# Tuning a nanobody against a lactococcin 972 family bacteriocin

The target, a lactococcin 972 family bacteriocin from Corynebacterium: MRGLPCTKNESVGGGDWSYGWRLINGPTKECFSNYMHRSKSHTATASMGGDSRSATARSGNWANASVRAGYGSGTCFTYWSTQ

The starting nanobody: QVQLVESGGGLVQAGDSLRLSCAASGRTSDDYHSGWFRQALGKEREFVAVISWSGGLTYYTDSVKGRFTISRDNAKNTVYLQMNSLKPEDTAVYYCARDEFGPPADDKQHYSIFYWGQGTQVTVSS

Computed backbone of the complex, before any changes:
């Protein structure tokens, strides 16, 4: 069962950014970064526990990236960028 | 920065109960998870229990389900672990932990911070 996420939602860089982490099927932590820009290509990145995932999307589409590791295994880093 | 201080550990007999507390001080976020881990002599630290910020969702390792209860009092910035029906295999140093948003670095990145307490010994004799 998915736990309640720790999420922030911000309008930054001209786009919308939703990022944070959640507990899933305890004690797994999922680190996520989702970004959408209406006029530029863009990338979202999530990194944790030595693993990194990036997603790139064209304007108007969400870029969704996530990584999972055991709870307590590290810092969740989240990023966005535009091209 | 956040400091976490555990209390409530001690020496008890099998079948007894103990209540651990974890008080947080310093700057904290409203969005975090709090948890308990334990480390027995010669073993790796293992997950025990975790509770979400809202207190609505909890997870427990299988060996403590039905015996341990994690709870929180947000007004006191304190998390508890009620340990009932204690067994010798519960003997360990118990660490509290908090996983929260760090301060903003810039508008292109954020990170979580995982804080650890210093630990409290729980010893359960047969």

The site is a patch of target strands, including Tyr19, Trp21, Lys29 and the run from Cys76 to Trp80, bordered by the N-terminal loop and the loop carrying Tyr71. The nanobody's CDR3 pairs backbone to backbone with that run, while CDR1, CDR2 and two framework phenylalanines reach the loops. Numbering is sequential along each chain and follows no antibody scheme.

All structures and changes in binding here come from calculation, with nothing measured. Mutations are always in the nanobody, and each mutant is compared with its parent, the best design up to then.

## Histidine in place of Lys108

Lys108, in CDR3, lies against the target's Trp80 and shares a backbone hydrogen bond with it. With histidine, predicted binding is improved, and this mutant becomes the parent. The ring keeps both interactions, touches target Tyr79 and hydrogen bonds to the Trp80 backbone, which probably secures this end of the paired strands.

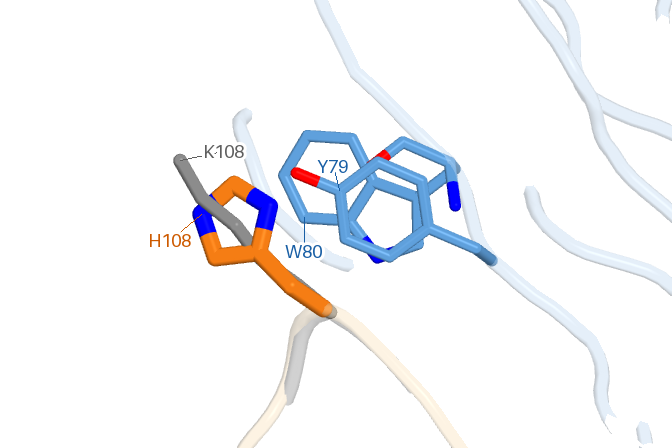
Histidine in place of Lys108 beside Tyr79 and Trp80, with the old side chain gray, the new one orange and target residues blue. Only one of the repeated predictions is pictured each time, with dashes for its possible hydrogen bonds; a bond that most other predictions lack is treated as absent in the text.

## Serine in place of Asp30 and His108, phenylalanine in place of Ser112

Asp30, in CDR1, has no lasting contact, and His108 holds target Tyr79 and Trp80. Ser112, in CDR3, touches the target's Trp21 and hydrogen bonds to Lys29 and the Cys76 backbone.

The calculation disfavors this mutant. Ser30 stays clear, Ser108 lacks histidine's extra hydrogen bond, and Phe112 gives up the Lys29 bond. Its ring spreads over target Cys6 and Gly20, which the binder's Phe101 no longer touches. Crowding or the lost bonds could be responsible.

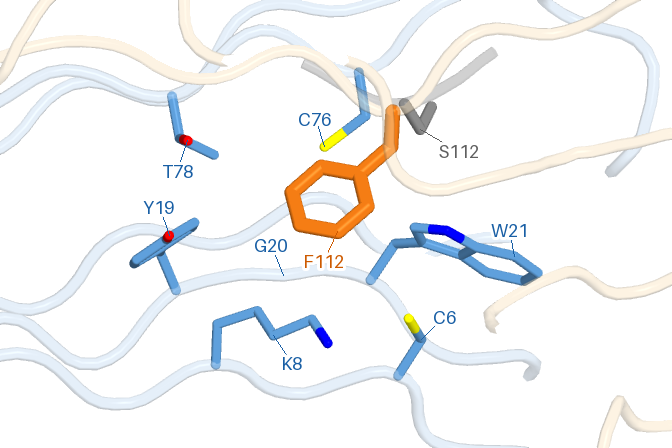
Phenylalanine in place of Ser112, among target Cys6, Tyr19, Gly20 and Trp21.

## Asparagine in place of Ser112

Serine's hydroxyl links the target's Lys29 and Cys76 backbone. Exchanging it for an amide is predicted to be neutral, so serine stays. Asn112 makes the same hydrogen bonds and adds packing on target Thr75, while several binder contacts with Leu4 fade.

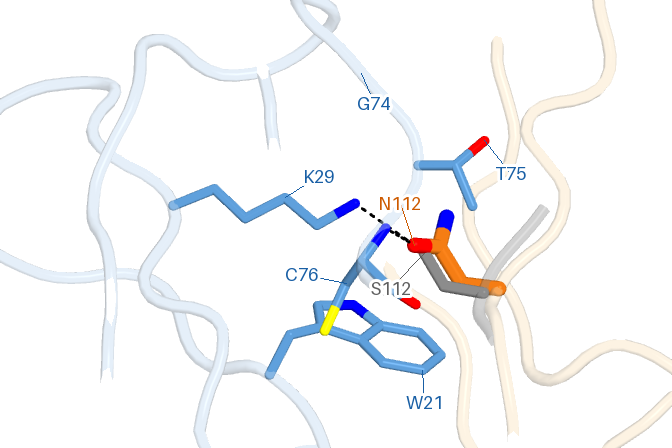
Asparagine in place of Ser112, near target Trp21, Lys29 and Cys76.

## Threonine in place of Val50, asparagine in place of Tyr111, leucine in place of Phe114

Val50, in CDR2, touches target Leu23 and Tyr71. In CDR3, Tyr111 rests on the target's Thr75, and Phe114 on its Tyr71 and Gly72.

Computed binding goes down. Asn111 reaches target Thr75 and Phe77, but Thr50 loses Leu23, and both Leu114 and the binder's Phe47 lose Tyr71. Thinner hydrophobic packing around that tyrosine is a plausible cause.

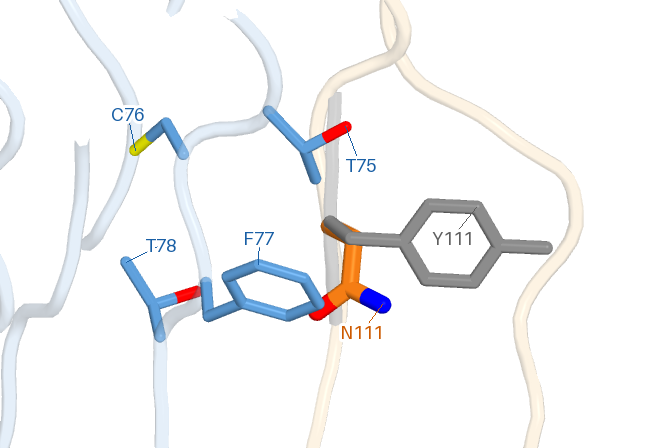
Asparagine in place of Tyr111, beside target Thr75 and Phe77.

## Threonine in place of Ser54, serine in place of Asp107, tyrosine in place of Ser112

Ser54, in CDR2, grazes target Leu4. Asp107, in CDR3, bonds to target Trp80 through its backbone, and Ser112 bonds to Lys29 and Cys76.

Predicted binding is sharply reduced. Thr54 makes no lasting contact and Ser107 keeps the backbone bond. Tyr112 drops the Lys29 bond and reaches target Cys6, while the binder's Phe101 loses Cys6 and Thr7. The resemblance to Phe112 suggests that an aromatic ring here crowds its neighbor.

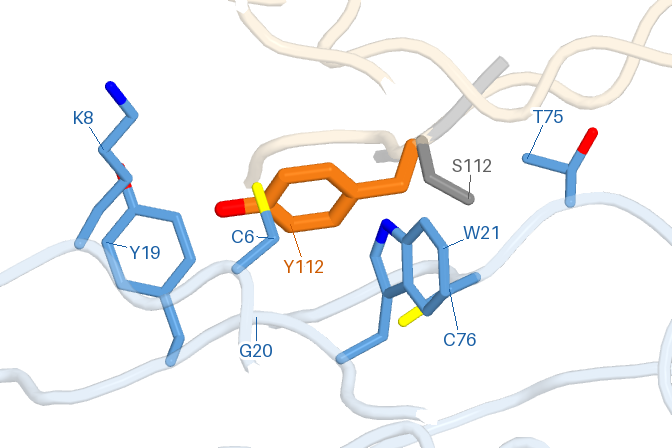
Tyrosine in place of Ser112, among target Cys6, Tyr19, Gly20 and Trp21.

## Methionine in place of Val50, glutamine in place of Ser112

Val50 sits against target Leu23 and Tyr71, and Ser112 against Trp21, Lys29 and Cys76. Lengthening both is predicted to be harmful. Met50 and Gln112 retain essentially the same partners, so the contacts do not explain the decline.

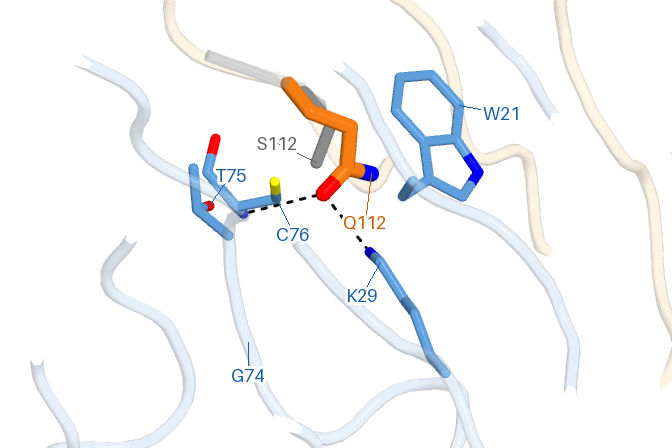
Glutamine in place of Ser112, near target Trp21, Lys29 and Cys76.

## Tyrosine in place of Asp107

Asp107 engages target Trp80 only through its backbone. Tyrosine leaves predicted binding unchanged and is not kept. It preserves that bond, packs on Trp80 and hydrogen bonds to the backbone of target Gly13, so extra contacts need not bring a gain.

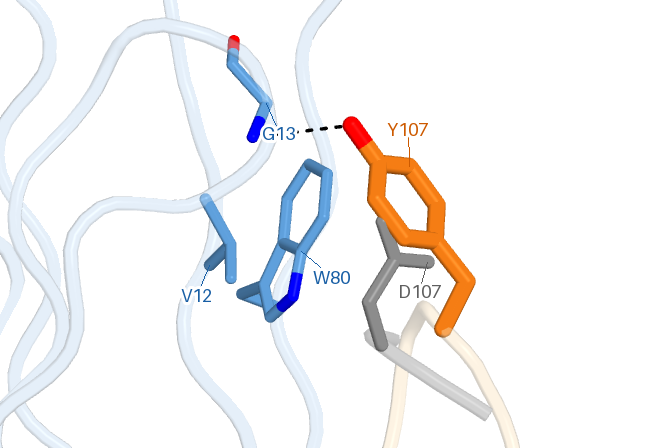
Tyrosine in place of Asp107, near target Val12, Gly13 and Trp80.

## Asparagine in place of Asp99

Asp99, in CDR3, forms a salt bridge with target Lys29 and both touches and hydrogen bonds to Trp21. The mutation is predicted to be deleterious. Asn99 still touches Trp21 but makes neither polar interaction, and the binder's Ser112 also releases Lys29. Since the two side chains are similar in size, charge is probably what matters.

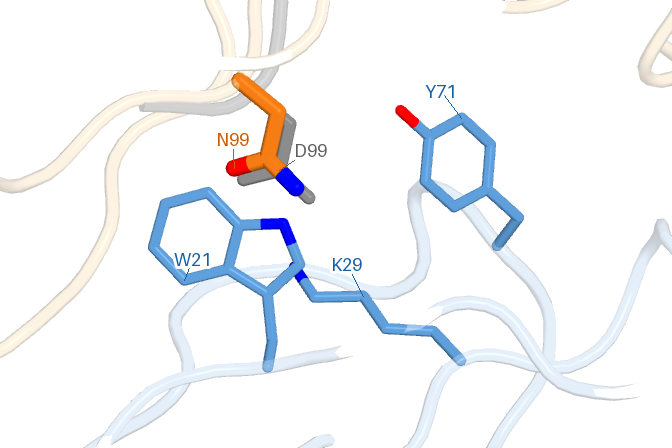
Asparagine in place of Asp99, near target Trp21, Lys29 and Tyr71.

## Aspartate in place of His33, arginine in place of His110, lysine in place of Tyr111

His33, in CDR1, bonds to the target's Leu4 backbone and touches Cys6 and Leu23. His110, in CDR3, lies on target Tyr19 and pairs with Thr78, while Tyr111 touches Thr75.

This combination is favored by the calculation and becomes the parent. Arg110 keeps the strand pairing, forms a salt bridge with target Glu10, packs on Trp17 and Tyr19, and hydrogen bonds to the latter. Asp33 takes over the hydrogen bond to target Trp21 from Asp99, and Lys111 adds Phe77. Arginine suits an acid flanked by aromatic rings, though its share of the gain is not isolated.

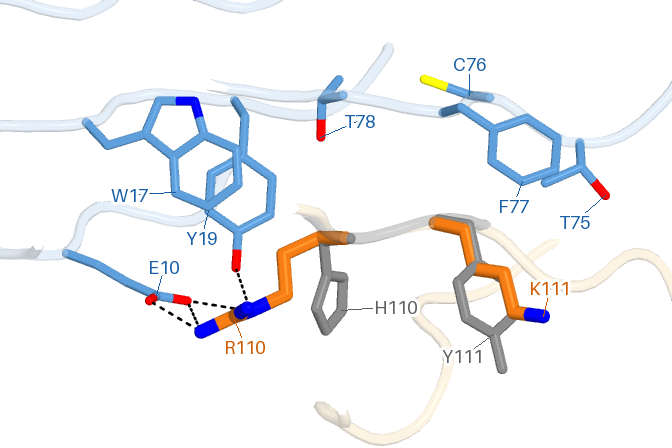
Arginine in place of His110 and lysine in place of Tyr111, with target Glu10, Trp17, Tyr19 and Phe77.

## Methionine in place of Lys111, leucine in place of Ser112

Lys111 lies across target Thr75 and Phe77, and Ser112 still bonds to Lys29 and Cys76. Computed binding goes up, and both mutations carry forward.

Met111 rests on Phe77. Leu112 gives up serine's side-chain hydrogen bonds but keeps the backbone pairing and packs against target Gly20, Trp21 and Cys76. The binder's Phe101 holds its contacts, so leucine may fill this space without the crowding seen with rings.

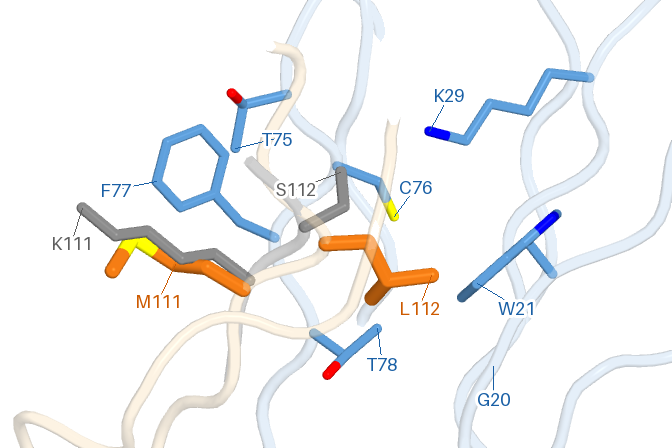
Leucine in place of Ser112 and methionine in place of Lys111, with target Gly20, Trp21, Cys76 and Phe77.

## Leucine in place of Gly35, threonine in place of His108

Gly35, in CDR1, bonds through its backbone to target Tyr71, and His108 grips Trp80. The calculation strongly disfavors this pair. Leu35 packs on Tyr71 but loses the hydrogen bond, and Thr108 lacks histidine's side-chain bond to the Trp80 backbone. Either loss could matter, and there may be little room for a side chain at 35.

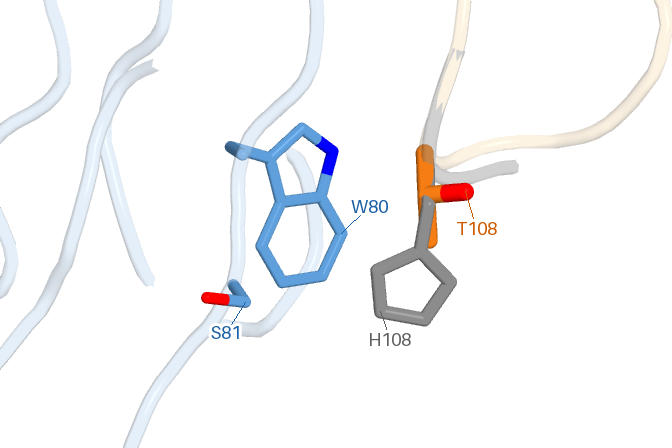
Threonine in place of His108, beside target Trp80 and Ser81.

## Serine in place of Trp53, glutamate in place of Gln109, tyrosine in place of Leu112

Trp53, in CDR2, covers target Leu4, Pro5 and Cys6 and bonds to the Leu4 backbone. Gln109, in CDR3, hydrogen bonds to target Tyr79, and Leu112 sits against Gly20, Trp21 and Cys76.

Computed binding falls steeply. Ser53 only skims the target's N-terminus, and Glu109 touches Tyr79 without the hydrogen bond. Tyr112 bonds to target Trp21, while the binder's Phe101 loses that residue. A ring at 112 again appears to disturb Phe101, although the other mutations may contribute.

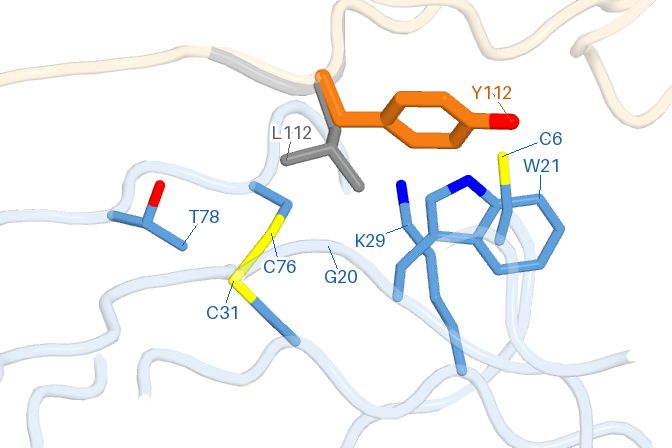
Tyrosine in place of Leu112, near target Cys6, Gly20, Trp21 and Cys76.

## Isoleucine in place of Asp99

In this parent, Asp99's one steady contact is its salt bridge with target Lys29. Isoleucine is predicted to be very harmful. It packs on target Trp21, but the nanobody shifts and Gly35 loses its bond to target Tyr71. As with asparagine, leaving the lysine without its acidic partner seems costly.

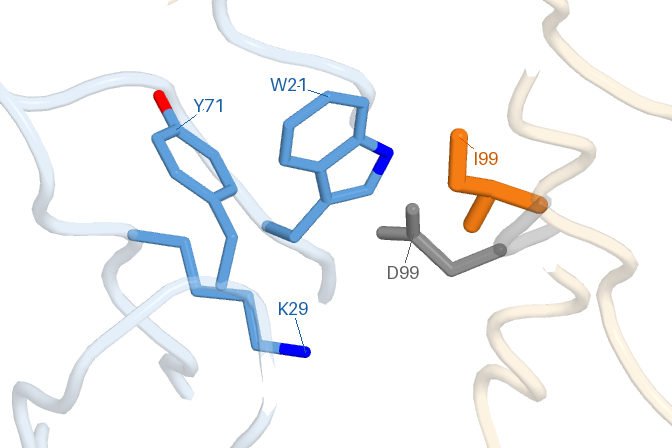
Isoleucine in place of Asp99, near target Trp21, Lys29 and Tyr71.

## Serine in place of Tyr32, threonine in place of Asp99, leucine in place of Phe101

Tyr32, in CDR1, brushes target Trp21, and Asp99 pairs with Lys29. Phe101, in CDR3, spans the target's Cys6 to Lys8 and Tyr19 to Trp21.

Predicted binding is greatly reduced. The nanobody moves, and none of the new residues keeps a steady contact. Losing the salt bridge could account for this, so the cost of removing the phenyl ring remains uncertain.

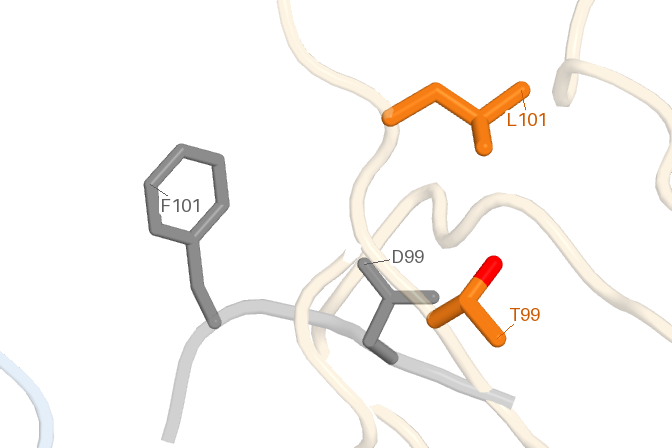
Leucine in place of Phe101 and threonine in place of Asp99, with the old binder laid onto the new pose and no target residue close enough to draw.

## Glutamine in place of Tyr59

Tyr59, in CDR2, bonds to the backbone of target Ile24 and Asn25 and touches Pro27. Glutamine is predicted to be harmless but no better, so tyrosine stays. Gln59 packs along the same loop and bonds to the backbone of target Gly26, apparently an even trade.

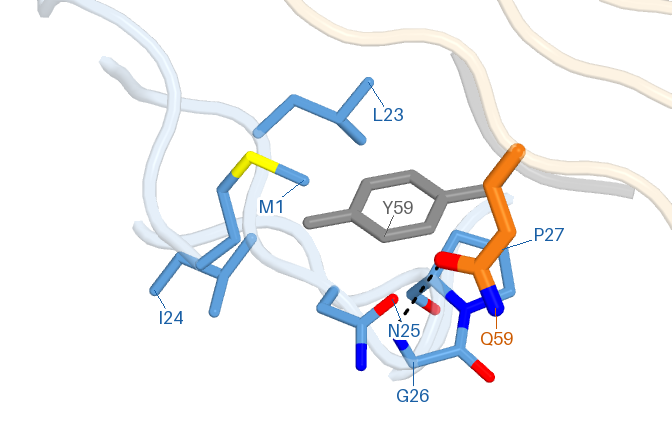
Glutamine in place of Tyr59, along target Ile24 to Pro27.

## Proline in place of Asp31, leucine in place of Gln109

Asp31, in CDR1, touches target Cys6, and Gln109 bonds to Tyr79. Predicted binding is essentially unchanged, and the parent stands. Pro31 keeps Cys6, while Leu109 packs on target Phe77 and Tyr79, perhaps offsetting the missing hydrogen bond.

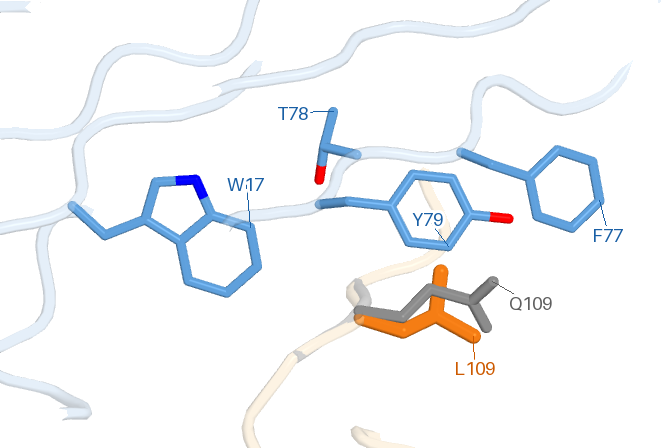
Leucine in place of Gln109, near target Phe77 and Tyr79.

## Glycine in place of Ser34, serine in place of Trp53, lysine in place of Met111

Ser34, in CDR1, grazes target Tyr71, Trp53 covers Leu4 to Cys6, and Met111 rests on Phe77. Together the mutations are predicted to be neutral, and none is kept.

Gly34 and Lys111 retain those partners, but Ser53 only brushes Pro5 and Cys6. Trp53 therefore looks dispensable here, which points toward Tyr112 or Glu109 in the earlier Ser53 mutant. The tolerance for Lys111 also hints that Leu112 supplied the gain it shared with Met111.

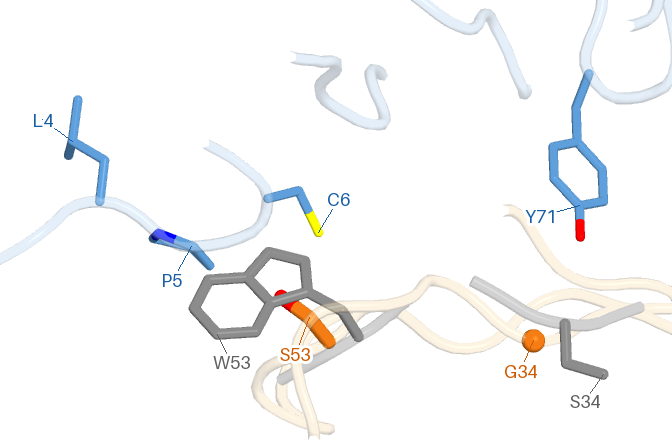
Serine in place of Trp53 and glycine in place of Ser34, with target Leu4, Pro5, Cys6 and Tyr71.

## Lysine in place of Gln109

Gln109 lies against target Tyr79 and hydrogen bonds to it. The calculation shows no clear preference, so glutamine remains. Like leucine, lysine trades the bond for packing on target Phe77 and Tyr79, suggesting that an aliphatic stretch serves about equally well.

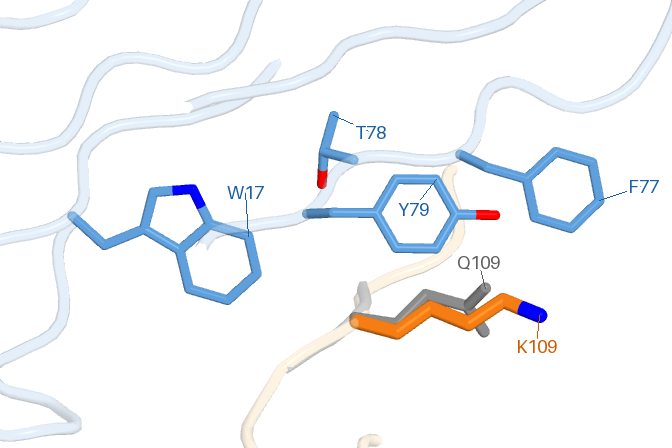
Lysine in place of Gln109, near target Phe77 and Tyr79.

## The resulting design and what the target prefers

The best design carries Asp33, His108, Arg110, Met111 and Leu112. Its predicted binding is far better than that of the starting nanobody, and its interface is modelled with confidence.

Its sequence: QVQLVESGGGLVQAGDSLRLSCAASGRTSDDYDSGWFRQALGKEREFVAVISWSGGLTYYTDSVKGRFTISRDNAKNTVYLQMNSLKPEDTAVYYCARDEFGPPADDHQRMLIFYWGQGTQVTVSS

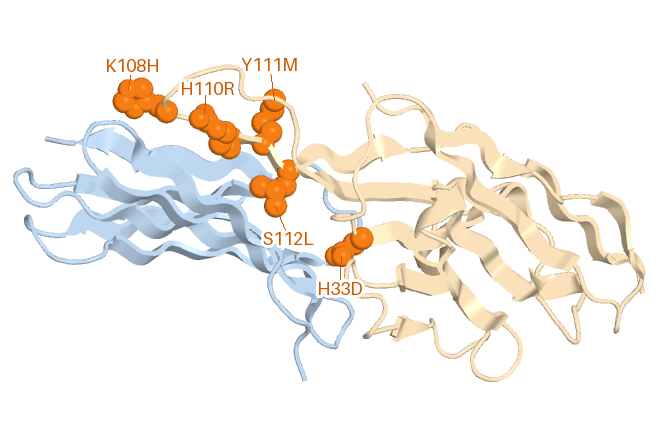
The final complex, with the target pale blue, the binder pale orange and side chains that differ from the start as orange spheres.

The predictions favor a CDR3 that pairs with the target's Cys76 to Trp80 strand. The clearest side-chain preferences are aspartate at binder position 99, facing target Lys29, and histidine at 108, bonding to the Trp80 backbone. With support only from combined mutations, they also favor arginine at 110 beside target Glu10, and aspartate at 33 and leucine at 112 against Trp21.

Binder Phe101 is worth keeping for its broad packing, as are Gly35, Val50 and Phe114 around target Tyr71, though none is tested alone. Positions 31, 34, 53, 59, 107, 109 and 111 each accept some variation without a predicted loss. The calculations argue against removing the charge at 99 and, less directly, against an aromatic ring at 112 or bulk at 35.